# Fitting a nanobody to a NIPSNAP domain

How do you bind a surface that carries both charges at once? This site, on a NIPSNAP domain-containing protein from Pseudomonadota, mixes arginines and lysines with acidic side chains, tyrosines and a few hydrophobic groups. A binder has to displace water from all of them and offer suitable partners in return.

The target sequence: MTRLVEIRTYRLKPGVAEAFHHAVHTVAVPMLKSRNMDVVAYGHSDHEEATYYLIRSYASRAALEAEQDAFYGSSEWKNGPRAELVDRIETYMNTLIWLSEDAIISMRELNKA

The starting nanobody: DVQLVESGGGSVQAGGSLRLSCAASGKTGLLKAMGWFRQAPGKEREGVAAGTRDGEKTYYADSVKGRFTVSLDNAENTVYLQMNSLKPEDTALYYCAAQDMGQHSLYEEDSFNYWGQGTQVTVSS

Computed backbone of the complex, before any changes:
């Protein structure tokens, strides 16, 4: 079966990539997972500094919108890590593609080095 | 941070028109959508009209469809509300609101991160 995969790429302010990753890894990703959202992979991209990726999967476009509205509208996000993370981002782009479960399983290996 | 400043409010007779403007300043590069909410005396704030900056989605409340038009000028980081055929029930404080990269609903208050101070629209019989 297929799932909708969001590939989000961030361009970060100069010099903040390690701090951004720390907040994503220790705060944002655990928070996303606690809401049963599927974080497939995340990390520094293979660019010169200041580029970062976050890959998530969803059952559908409607599920993506509902889950993200619930998470990003929550007081836990807004009063927690939002300001620290958003302040470090210069721009972003989302790409939405449908992938098989097997492709997603393989993609999770990005974080198993 | 993002600051939103509304203008264009005022008083008008029923059947008239007004055009509201709202300029965003500050860290506007992450903004995904802009729009308008309103609050009449004694009522909860409600979504009026909003649109995504890429033009993919637009929302209008049923009560304003066909009379109001929302439009965005991305080069000026400005959202407009053209209000035609105004009725006394359109009297309210109108707020500009903006949504960043993680949110999708164009009508729910919690899906908007940034708010203006509001501009008064009064429609007399």

All structures and binding outcomes here come from computation, not from experiments. Numbering runs sequentially along each chain rather than following an antibody scheme. Each trial mutates the best nanobody so far, called the parent, and is judged against it.

## 1. Asp100Glu + His104Tyr

In the binder's CDR3 loop, Asp100 forms a salt bridge with the target's Arg82. His104 rests against the target's Glu65 and Asp69, hydrogen-bonding to Gln68 and, through its backbone, to Asp69. Is it fair to say this variant outperforms the parent?

No, it is predicted to do far worse, with no reliable bound structure. A longer acid or a larger ring could upset the fit, but the two effects cannot be separated.

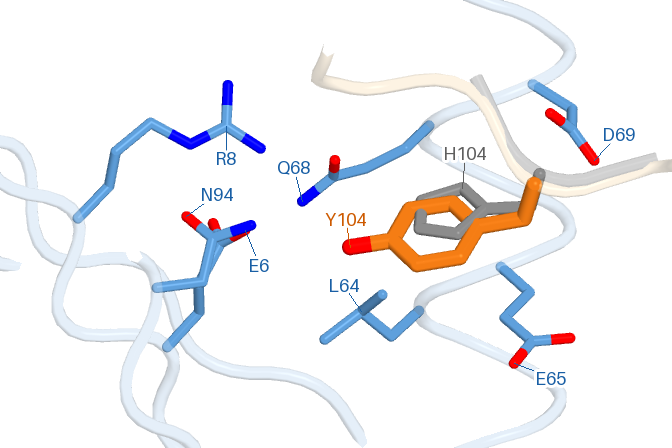
His104Tyr near the target's Glu65, Gln68 and Asp69, with the old side chain gray, the new one orange and target residues blue. In every panel, a dashed line is a polar contact in that particular model; a bond that most other predictions lack is treated as absent in the text.

## 2. Ser105Tyr + Asn113His

Also in CDR3, Ser105 makes a backbone hydrogen bond to the target's Asp69, and Asn113 leans on the target's Arg82. Do these mutations make the binder less effective?

Yes, far less in the prediction, which finds no convincing placement. Either new ring may crowd the interface.

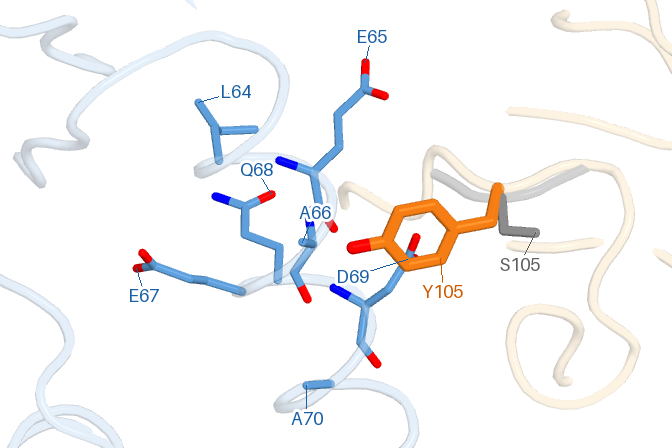
Ser105Tyr overlaid on the parent's pose, near the target's Glu65 and Asp69.

## 3. Asp100Asn

This mutation keeps roughly the shape of Asp100, partner to the target's Arg82, but removes its charge. Which binds more tightly, variant or parent?

The parent, by a wide predicted margin. The variant has no dependable docking, which suggests that the salt bridge is an anchor an amide cannot replace.

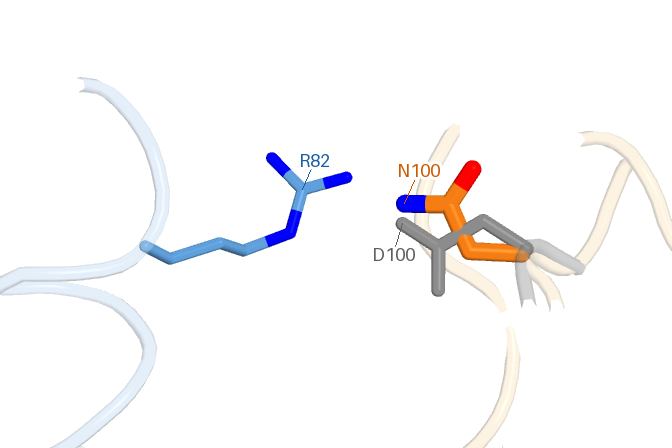
Asp100Asn overlaid on the parent's pose, beside the target's Arg82.

## 4. Ser111Leu

CDR3's Ser111 hydrogen-bonds to the target's Asp69. Does leucine give a tighter hold?

Seemingly yes: predicted binding improves, and this becomes the parent. Leu111 lies against Asp69, while the binder's Leu30 loses contact with the target's Tyr92. Covering more of the target's helix may be worth more than serine's hydrogen bond.

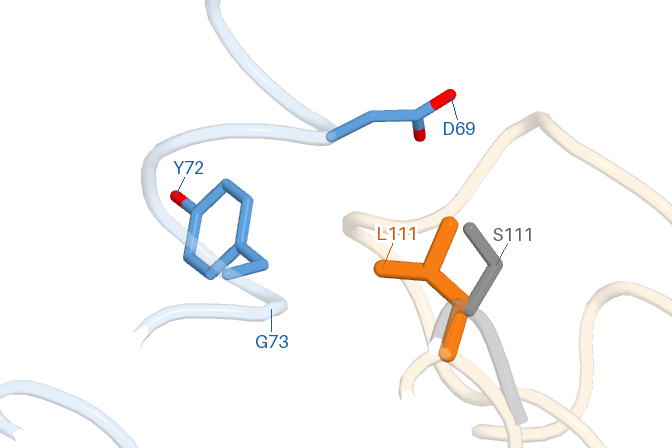
Ser111Leu with the target's Asp69, Tyr72 and Gly73.

## 5. Gly102Asn + Ser105Gln + Leu111Phe

CDR3's Gly102 only grazes the target's Arg8, Gln68, Asp69 and Tyr72, while Ser105 and Leu111 both meet Asp69. Can we say this variant beats the parent?

No, its predicted binding is far poorer, and no trustworthy complex emerges. Three larger side chains may overfill this stretch, though none can be singled out.

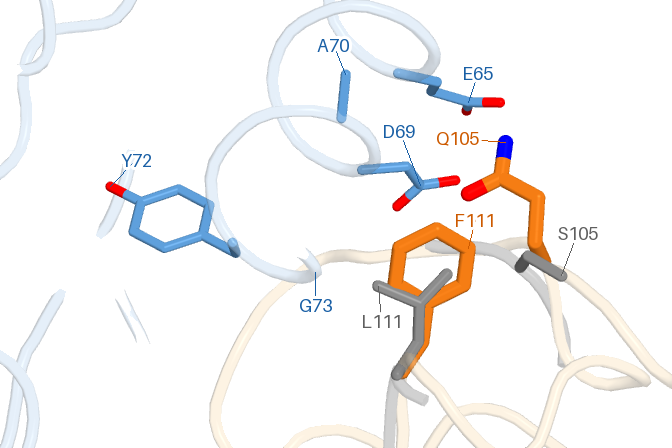
Leu111Phe and Ser105Gln overlaid on the parent's pose, around the target's Asp69.

## 6. Asp110Glu + Leu111Phe

CDR3's Asp110 bonds through its backbone to the target's Lys78, and Leu111 covers the target's Asp69. Does enlarging both weaken binding?

Yes, severely, according to the model, which cannot place the variant with confidence. Phe111 is common to this trial and the previous one, making it a suspect, but it is not tested alone.

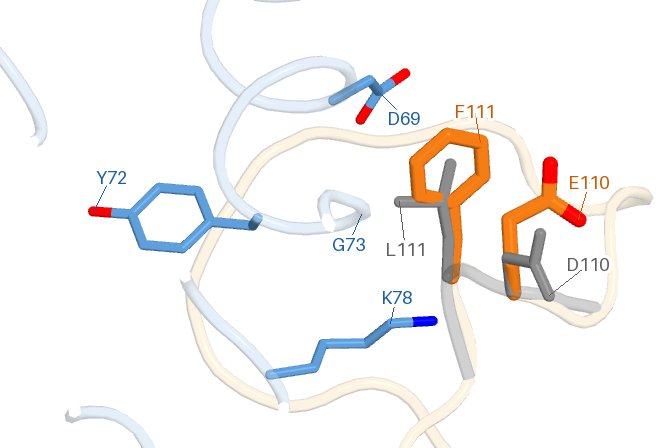
Asp110Glu and Leu111Phe overlaid on the parent's pose, near the target's Asp69 and Lys78.

## 7. His104Arg

The binder's His104 now sits against the target's Leu64 and Glu65, with hydrogen bonds to Gln68 and Asp69. Which grips better, arginine or the parent's histidine?

Histidine, by a large computed margin; the variant has no credible bound arrangement. Despite the nearby acids, this spot probably depends on histidine's compact shape and bonding geometry, which tyrosine also lacks.

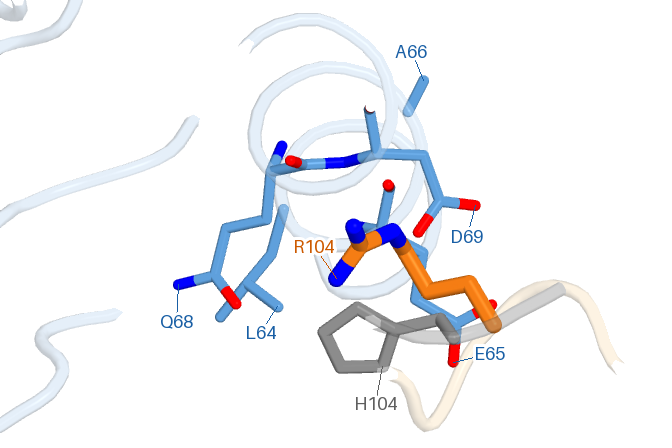
His104Arg overlaid on the parent's pose, near the target's Glu65, Gln68 and Asp69.

## 8. Gly102Ala

Here the binder's Gly102, just brushing the target's Arg8, Gln68, Asp69 and Tyr72, gains a methyl group. Does the variant hold on more tightly?

Seemingly not: the predicted grip loosens drastically, leaving no reliable pose. A methyl might restrict the loop's backbone while offering nothing to the polar groups nearby.

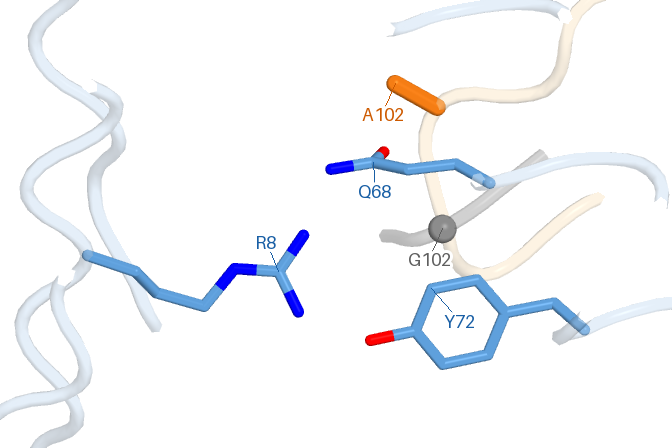
Gly102Ala overlaid on the parent's pose, with the target's Arg8, Gln68 and Tyr72.

## 9. Lys32Ser + Gly102Asn + Asp110Asn

Lys32, in CDR1, skims the target's Tyr92. Gly102 lies near the target's Arg8 and Tyr72, and Asp110's backbone bonds to the target's Lys78. Is it true that this variant outperforms the parent?

Yes, it is predicted to, and all three mutations carry forward. Asn102 hydrogen-bonds to Arg8 and rests on Tyr72, while Ser32 and Asn110 keep their predecessors' contacts. The binder's Leu30 picks up the target's Thr91, but Gln103 leaves the target's Tyr72 and His104 leaves Leu64. Asn102's new contacts are a plausible explanation, although the credit belongs to the set.

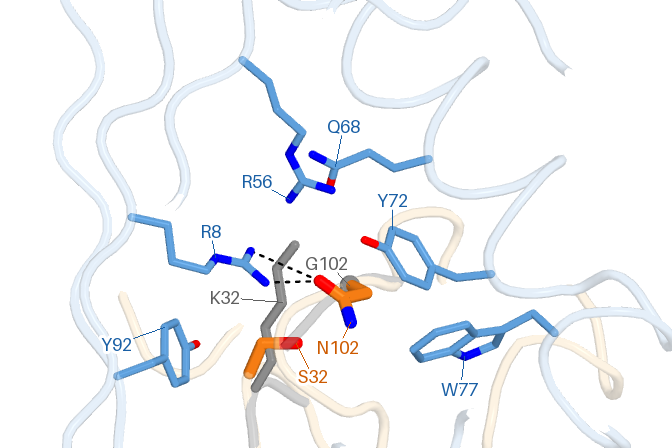
Gly102Asn and Lys32Ser with the target's Arg8, Tyr72 and Tyr92.

## 10. Leu30Asp + Asn102Ser

CDR1's Leu30 nestles against the target's Ile89 and Thr91, while Asn102 engages the target's Arg8 and Tyr72. Do these mutations impair binding?

Yes, greatly, in a prediction that yields no dependable complex. Aspartate puts a charge beside a hydrophobic side chain, and serine may be too short to reach Arg8. Either could be responsible.

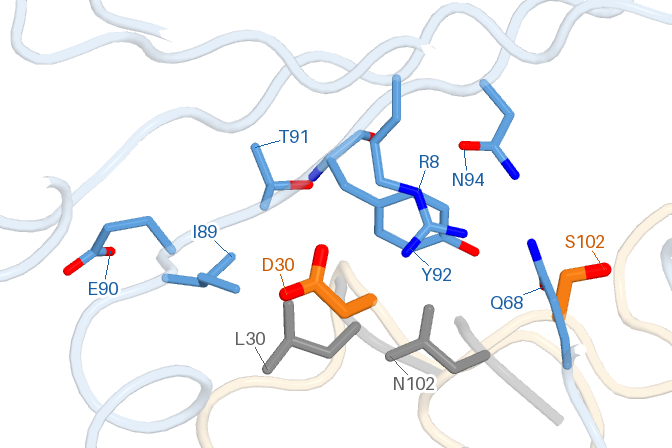
Asn102Ser and Leu30Asp overlaid on the parent's pose, near the target's Arg8, Ile89 and Thr91.

## 11. Glu56Leu

Glu56, in CDR2, forms a salt bridge with the target's Arg61. Which binds more tightly, the leucine variant or the parent?

Neither; they look equivalent in the prediction, so the parent stays. Leu56 makes no lasting contact, suggesting that this bridge contributes little, perhaps because water competes for both charges.

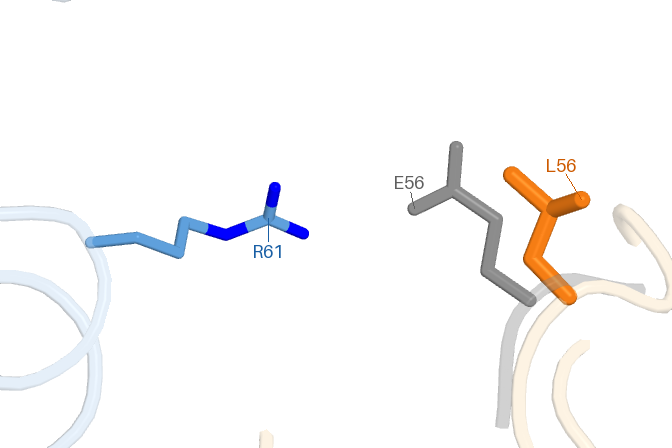
Glu56Leu beside the target's Arg61.

## 12. Leu111His

The binder's Leu111 lies on the target's Asp69. Does histidine strengthen the hold?

Apparently not: the computed grip is similar, and leucine stays. His111 covers Asp69 too. The binder's Gln103 regains the target's Tyr72 and Asn110 adds a hydrogen bond to Lys78, while Leu30 loses the target's Thr91. Moderate bulk seems to matter more at position 111 than hydrophobicity.

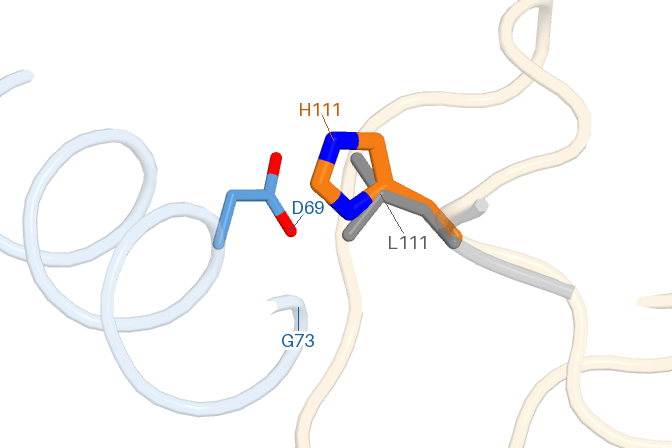
Leu111His with the target's Asp69 and Gly73.

## 13. Asn102Phe

The binder's Asn102 hydrogen-bonds to the target's Arg8 and touches Tyr72. Would it be accurate to say phenylalanine does better?

No, it is predicted to do far worse. Phe102 presses against both residues, but the hydrogen bond is gone. Like alanine, it may crowd or constrain the loop without giving Arg8 a polar partner.

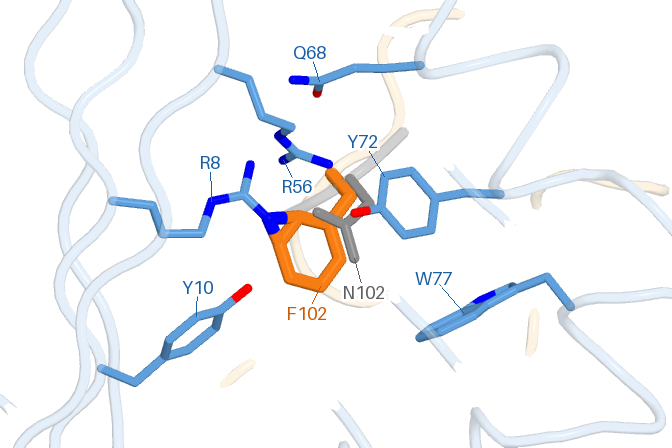
Asn102Phe among the target's Arg8, Tyr10, Arg56 and Tyr72.

## 14. Leu30Ile + Asn113Asp

The binder's Leu30 contacts the target's Ile89 and Thr91, and Asn113 rests on the target's Arg82. Does this pair make the binder less effective?

No, it is predicted to be more effective, and becomes the parent. Asp113 stays against Arg82 and forms salt bridges with both it and Lys78. Ile30 keeps only Ile89, and the binder's Lys27 no longer sits close to the target's like-charged Lys13. The new bridges are a likely reason, though neither mutation is tested alone.

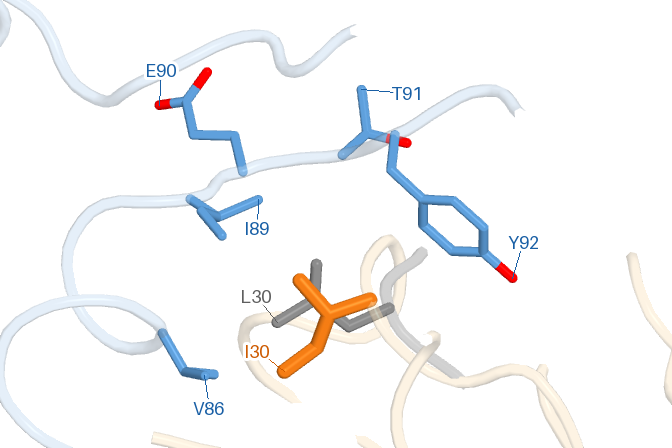
Leu30Ile with the target's Val86, Ile89 and Thr91.

## 15. Lys57Arg + Asn102Glu

CDR2's Lys57 pairs with the target's Glu65, while Asn102 meets the target's Arg8 and Tyr72. Which binds more tightly, variant or parent?

The parent, says the prediction. Glu102 bridges to the target's Arg8 and Arg56, hydrogen-bonds to Tyr10 and still touches Tyr72. However, Arg57 hardly reaches Glu65, and the binder's Glu56 loses the target's Arg61. The loosened CDR2 or the cost of burying a charge may outweigh the gains.

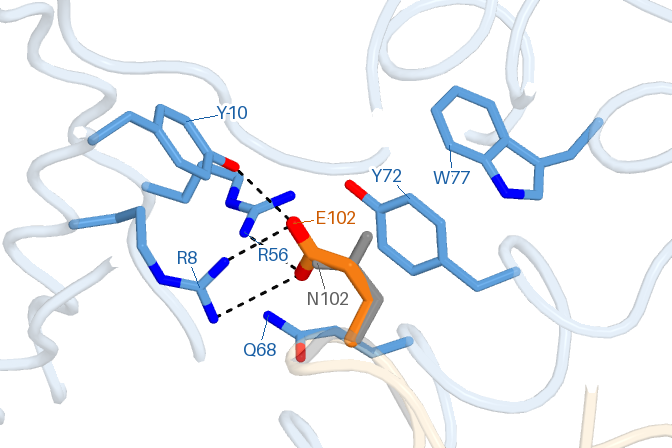
Asn102Glu with the target's Arg8, Tyr10, Arg56 and Tyr72.

## 16. Lys27Arg + Asn110Leu

CDR1's Lys27 hydrogen-bonds to the target's backbone at Val86 and Ile89 and leans on Asp87. Asn110 bonds to the backbone of the target's Gly73 and, through its own backbone, to Lys78. Does this variant cling more tightly?

Seemingly not: predicted binding is similar, and the parent stays. Arg27 keeps lysine's contacts and adds a salt bridge to Asp87, but approaches the target's positive Lys13. Leu110 retains only the Lys78 bond. Gains and losses may cancel.

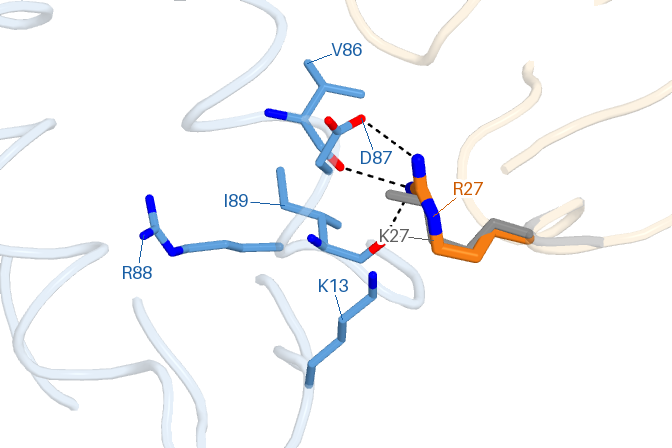
Lys27Arg with the target's Lys13, Val86, Asp87 and Ile89.

## 17. Gly29Ser

CDR1's Gly29 makes only glancing contact with the target's Glu90, Thr91 and Tyr92. Is it correct that serine outperforms it?

No, predicted performance is on par, so glycine stays. Ser29 hydrogen-bonds to Glu90's backbone and touches Thr91. Meanwhile, the binder's Lys27 settles onto the target's Ile89 but nears Lys13, Ile30 loses Ile89, and Glu56 loses the target's Arg61. The mutation seems merely to trade contacts.

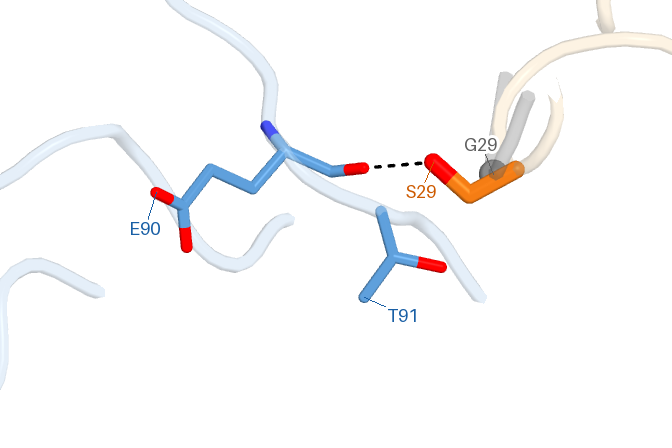
Gly29Ser beside the target's Glu90 and Thr91.

## What this target wants

The best design comes from trial 14 and carries Leu30Ile + Lys32Ser + Gly102Asn + Asp110Asn + Ser111Leu + Asn113Asp. It is predicted to bind far better than the start, with a confidently modelled interface.

Its sequence: DVQLVESGGGSVQAGGSLRLSCAASGKTGILSAMGWFRQAPGKEREGVAAGTRDGEKTYYADSVKGRFTVSLDNAENTVYLQMNSLKPEDTALYYCAAQDMNQHSLYEENLFDYWGQGTQVTVSS

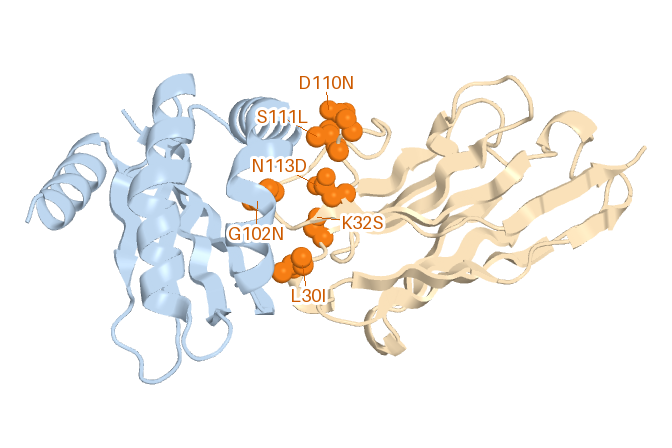
The final complex, with the target pale blue, the binder pale orange and side chains that differ from the start as orange spheres.

The predictions favor an interface carried by CDR3. Facing the target's Arg82 and Lys78, they favor short acids, clearly at binder position 100 and probably at 113. Toward the target's Arg8 and Tyr72, the preferred design offers a small amide at 102. Along the helix bearing the target's Asp69, it keeps histidine at 104, serine at 105 and a medium-sized leucine at 111, where histidine does as well.

In support, the binder's Met101 and Ile30 give the target's Ile89 hydrophobic company, Lys27 bonds to the nearby target backbone, and Lys57 pairs with the target's Glu65. The binder's Glu56 appears dispensable.

The predictions argue against neutralizing Asp100, replacing His104 with arginine, or putting alanine or phenylalanine at 102. More tentatively, since these come only in combinations, they disfavor larger residues at 105, phenylalanine at 111 and a charge at 30.